The binder covered a mostly helical surface on a hemerythrin-like domain-containing protein from Chitinophagaceae, where leucines, an alanine and a tyrosine lay among charged and polar side chains. An 80-residue minibinder, it met this surface mainly through its second and third helices and the loop between them.

Target sequence: MEHSRSLQVLSWQHKEDRLKCREFLRDIQQQRDKSTIRQRIVQFWKNELQKHVDAEEAILFPFLQKHQFSYNYINVLKREHDTIRLLAERLSRNDEDYYLYKAFIKLVDQHSHFEDEIIFRKMEEDIPQHELSQLNVSMAAVTK

Starting binder sequence: MEEVLKLFKEVKKLLPGADADKIYQVALLGVVVSKDDEFITDEELADNLGGFAAMFGFSEKQQEVIKKVFRAYLKAKREQ

In silico complex, binder last:
């Protein structure tokens, strides 16, 4: 979902992550080589997704706290990140259970959707555009 | 989020002494894995959720409670 130019970097990152997740789910459904799919998912976490999760925790979550977003939303985001990290740690142990990889990818997709459709929309309603633009610059600087 | 809280509350009622954060994480995964986009039976979904519960340290008895609640959730979801 496209958002204002103020949050464009964050929204683009979620779009890329969700497209990747859909590719993985299609590959799993088509029963492509499990070893290759597993390796690609682990590399996706290590090289791309972990940076996004880290940047959100370092920059986005304090920004939401500064603007007095409901701690229920922030707690949901934190619990989803904790769950993503817990699954990612198990993927790194070369776990053979394929439902684990599928659940990880679905969780990442749902998490990105929640941020775009609920969190970012509310940010655009409640927070001045110039502060959103500053956030966007800060996020771009650490996730390049 | 509303679906996750519903499932969390049902599990919490039956496992009131269990770690609430772990119950929430299992409920989250249950809702996530139940979304349309795959050819999997409700029984297979429940078995997979039992596996997640085992991973989070729930006992076999607790796993069966979680699966039972989740099967009821899946049935209710289809009847809507």

All structures and outcomes described here were computed, not measured. Each variant was made from the template, the best design so far, and compared with it. The starting binder served as the initial template.

The first variant combined L28M and N48K. Binder L28, in helix 2, lay against target E80, T83 and L107, while N48, in helix 3, touched target Y99. In the modelled complex, the variant bound about as favorably as the template and was not kept. K48 added a salt bridge to target D97, and M28 lost target L107, so a gain and a loss may have cancelled.

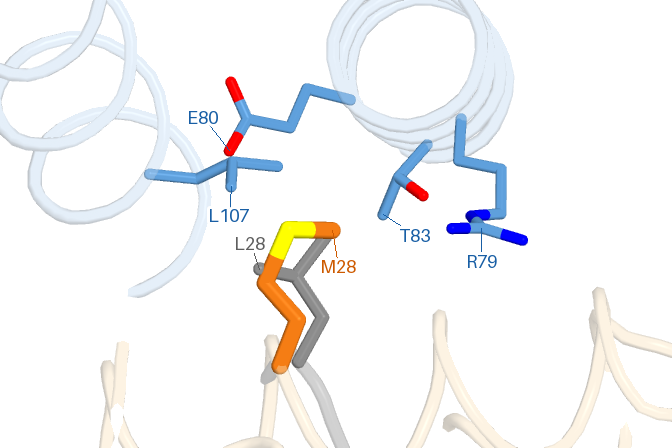
L28M beside target R79, E80, T83 and L107, with the old side chain gray, the new one orange and target residues blue. Dashes in these pictures mark polar contacts in a single prediction; the text counts only contacts that most of the models share.

L28F replaced the same leucine, while D37A replaced a loop aspartate that formed a salt bridge with target K106. This form was predicted to grip the target less tightly. F28 kept the leucine's partners and reached target Q110, but A37 made no stable contact, and binder Q25 lost its hydrogen bond to target T83. Either the ring's bulk or the missing charge could have been responsible.

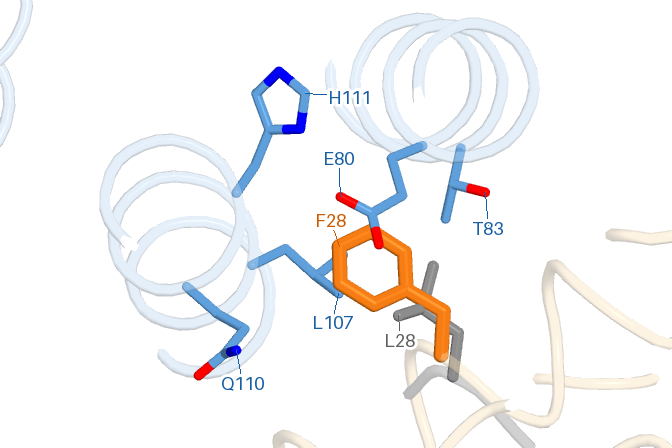
L28F among target E80, T83, L107, Q110 and H111.

F56V shortened a helix 3 side chain that rested on target L86. It left predicted binding about intact, and the template stood. V56 only grazed that leucine, but binder M55 now reached it, perhaps making up for the ring.

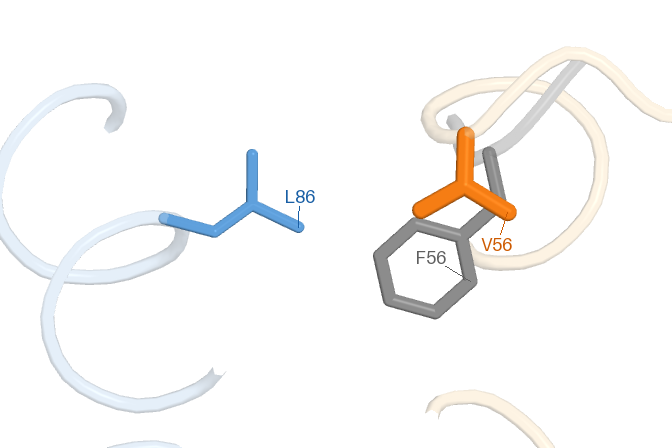
F56V next to target L86.

D37N, alone, swapped the acid paired with target K106 for an amide of similar size. The variant was predicted to perform worse than the template. N37 still reached the lysine, but through a hydrogen bond in place of the salt bridge, suggesting that the negative charge itself mattered.

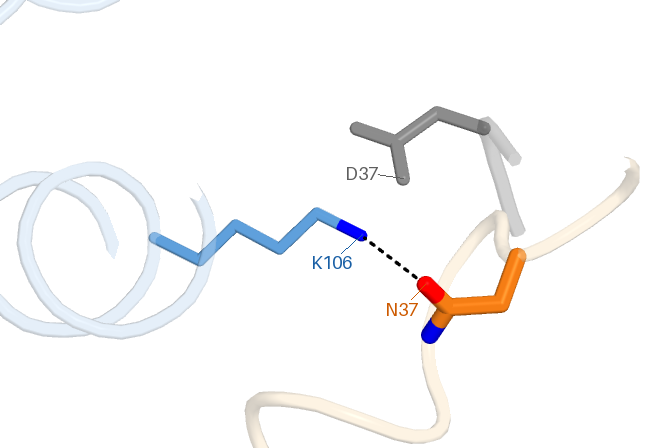
D37N and target K106, with the old binder laid onto the new pose.

D37G removed that same side chain, and F56D put an acid where the ring had met target L86. After these changes, the binder was expected to bind far more loosely. No reliable pose emerged from which to read contacts. A lost charge pair, a floppier loop and a carboxylate beside a leucine were all plausible causes.

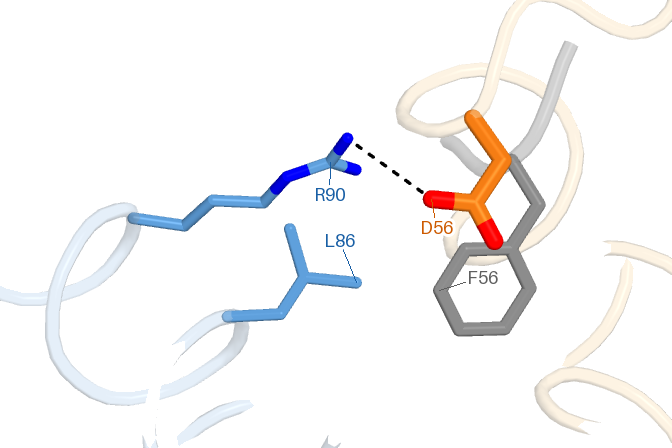
F56D near target L86 and R90.

Q25R and V32A both fell in helix 2, where Q25 hydrogen-bonded to target T83 and V32 nestled against target K106, L107 and Q110. Computed binding showed essentially no change, and neither was carried forward. R25 still touched the threonine, and A32 kept target K106 while making a backbone hydrogen bond with target Q110, which may have offset its reduced packing.

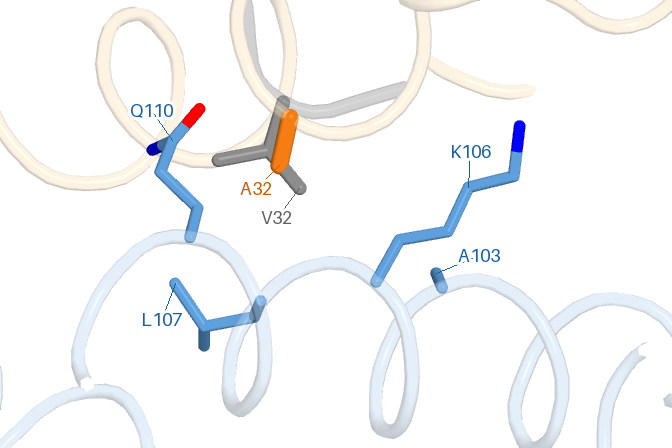
V32A among target A103, K106, L107 and Q110.

M1L altered the binder's first residue, which touched target V76, and F52H altered a helix 3 ring lying on target Y99, L100 and A103. In the model, the variant bound far less favorably than the template and could not be placed with confidence. Polar histidine may have suited this largely nonpolar patch poorly, though its effect could not be separated from that of M1L.

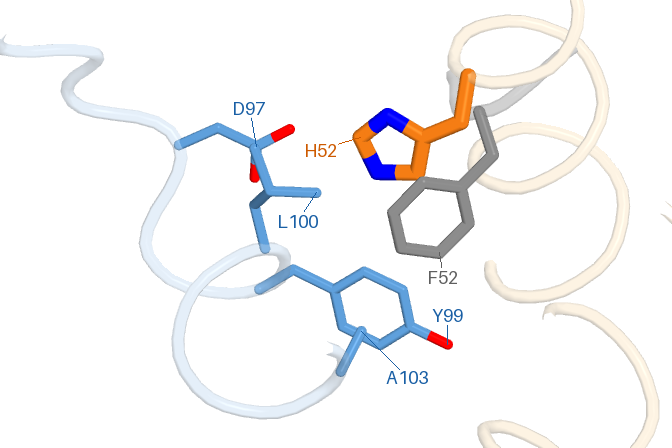
F52H near target D97, Y99, L100 and A103.

M1A trimmed the methionine on target V76, and V32S put a hydroxyl where valine had met target K106, L107 and Q110. This form was predicted to grip far less tightly, and its pose was uncertain. Since alanine had been tolerated at binder position 32 alongside Q25R, small size alone seemed an unlikely explanation. Serine's polarity or the loss of the methionine may have mattered more.

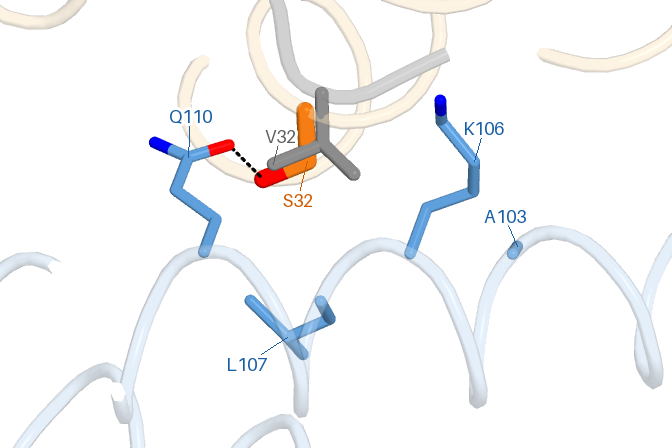
V32S among target A103, K106, L107 and Q110.

L28F was next paired with F39L, replacing the leucine on target E80, T83 and L107 and a loop phenylalanine that brushed target Q29. Introducing the pair lowered predicted binding. F28 retained the leucine's partners, while L39 had no lasting contact. As in the earlier F28 variant, binder Q25 and L29 lost interactions with target T83, hinting that the ring disturbed its neighbours.

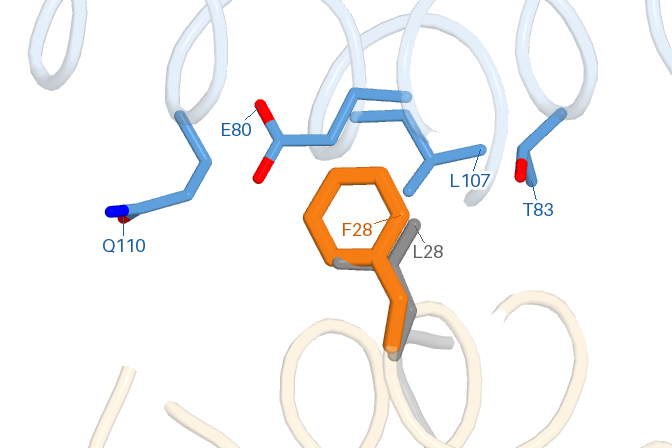
L28F beside target E80, T83, L107 and Q110.

M55H changed a helix 3 methionine that lay against target L87, R90 and L100 and had a backbone hydrogen bond with that arginine. The variant was predicted to perform far worse than the template, with no dependable pose. As the only change, it suggested that a rigid, polar ring could not stand in for a flexible, nonpolar chain between these leucines.

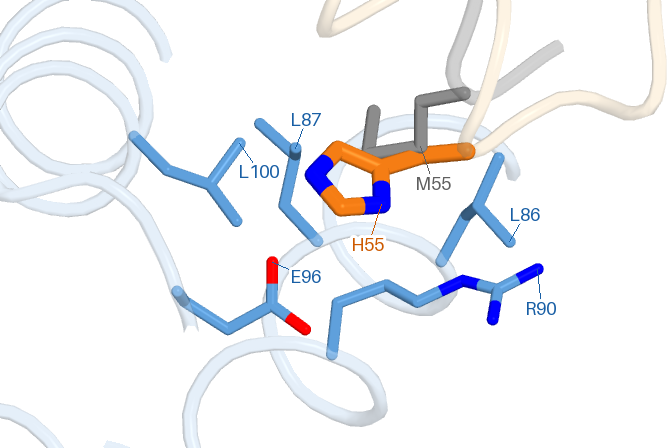
M55H among target L86, L87, R90, E96 and L100.

M55I replaced the same methionine, together with K35P at a loop lysine that skimmed target K106 and Q110. After these changes, the binder was expected to bind more loosely. P35 had a backbone hydrogen bond with target K106, while I55 lost target L87 and the hydrogen bond with target R90. Branched isoleucine probably lacked methionine's reach, although proline might also have strained the loop.

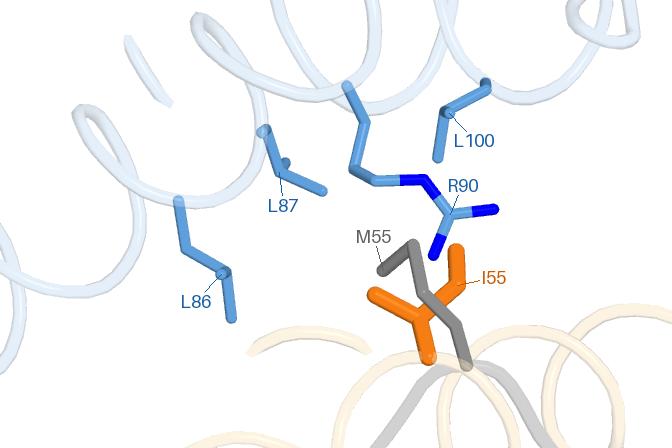
M55I beside target L86, L87, R90 and L100.

F52W enlarged the ring lying on target Y99, L100 and A103. The computed change in binding was negligible, so the template stayed. W52 kept those partners and hydrogen-bonded to target D97, but binder M55 lost target L100 and binder L29 lost target T83, possibly cancelling the gain.

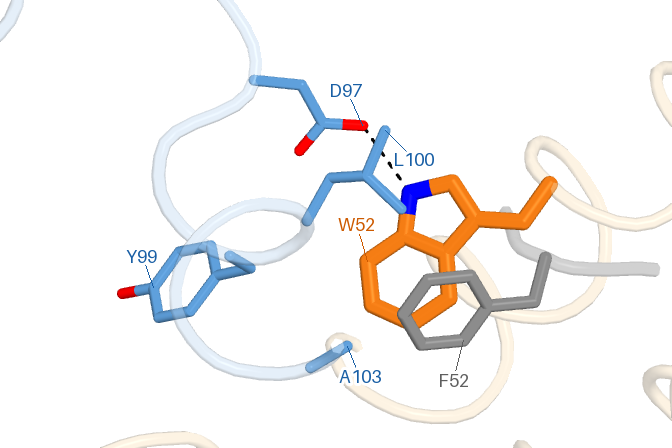
F52W with target D97, Y99, L100 and A103.

L28Y and N48D replaced the leucine on target E80, T83 and L107 and the asparagine on target Y99. In the modelled complex, the variant bound less favorably than the template. Y28 hydrogen-bonded to target E80 but lost target T83, while D48 stayed on the target tyrosine. An aromatic ring may again have fitted poorly at binder position 28, though it was never tested alone.

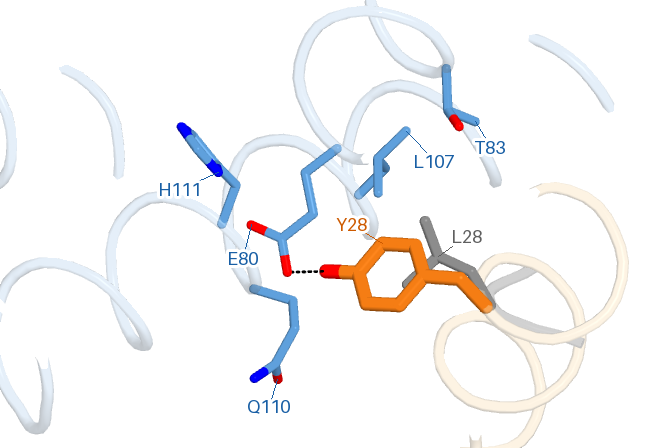
L28Y among target E80, T83, L107, Q110 and H111.

D37E lengthened the acid paired with target K106, and G51K added a side chain where a helix 3 glycine scarcely reached target Y99. This form was predicted to grip more tightly and became the template. E37 formed salt bridges with both target K102 and K106, and K51 lay against the tyrosine. Glutamate's extra reach and lysine's long aliphatic stem could each have helped.

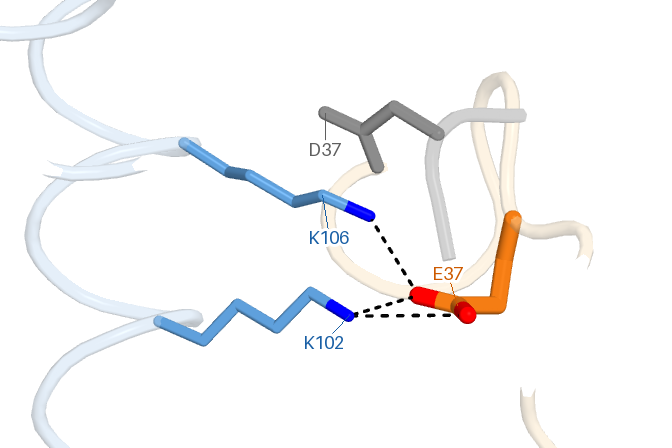
D37E with target K102 and K106, the old binder laid onto the new pose.

F52L replaced a ring that, in this template, touched target L87, Y99, L100 and A103. Introducing it raised predicted binding, and it was carried forward with E37 and K51. L52 retained only target Y99, so the contacts did not explain the gain.

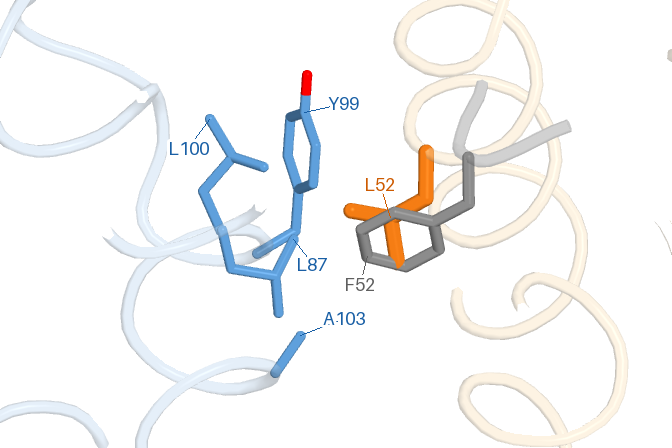
F52L among target L87, Y99, L100 and A103.

F39E changed the loop phenylalanine, by then resting on target Q29, and D47Q changed a helix 3 residue with no stable target contact. The variant was predicted to perform on par with the template and was set aside. E39 only brushed target Q29 and K102, and Q47 stayed unengaged, suggesting that neither position contributed much.

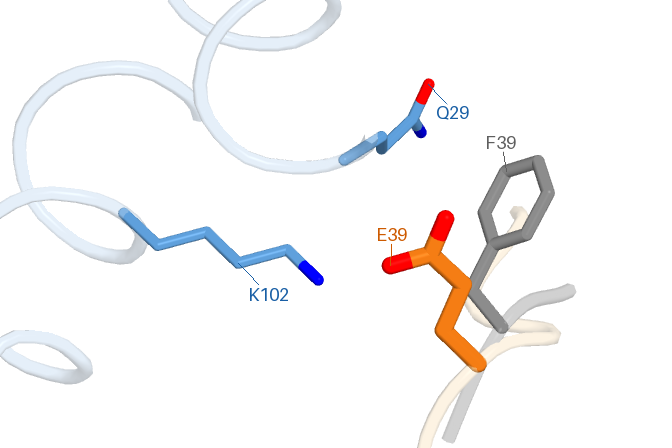
F39E near target Q29 and K102.

I40Q replaced a loop isoleucine with no lasting target contact, and N48D replaced the asparagine on target Y99. After these changes, the binder was expected to bind more tightly, and both were kept. Q40 hydrogen-bonded to target K102, D48 remained on the tyrosine, and binder L52 gained target A103. The new hydrogen bond was a plausible contributor, but neither change was isolated.

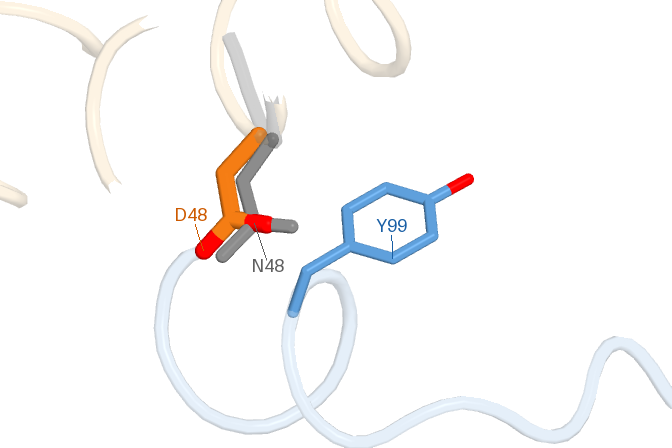
N48D beside target Y99.

That variant was the best overall, carrying D37E, I40Q, N48D, G51K and F52L. Its predicted binding was far better than that of the starting binder, and its interface was modelled with confidence.

Final binder sequence: MEEVLKLFKEVKKLLPGADADKIYQVALLGVVVSKDEEFQTDEELADDLGKLAAMFGFSEKQQEVIKKVFRAYLKAKREQ

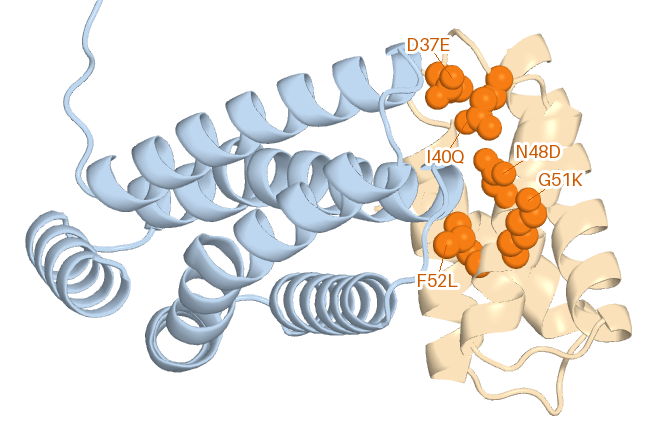
The final complex, with the target pale blue, the binder pale orange and side chains that differ from the start as orange spheres.

The predictions favored a nonpolar face on binder helix 2, with L28, L29, V32 and V33 covering target T83, L87, A103 and L107. Beside it, binder D21 paired with target R79, and binder Q25 hydrogen-bonded to target T83. In helix 3 they favored methionine at 55, reaching target L87, R90 and L100, and leucine over phenylalanine at 52, while position 56 accepted phenylalanine or valine. Binder D48 and K51 lay against target Y99 in the best design. The loop did best with an acid at 37 long enough to reach both target K102 and K106, accompanied by a hydrogen-bonding glutamine at 40.

The clearest things to avoid in the binder, according to the predictions, were a neutral residue at 37 and histidine at 55. Aromatic rings at 28, serine at 32, histidine at 52, isoleucine at 55 and aspartate at 56 also appeared unfavorable, though each was seen only alongside another change.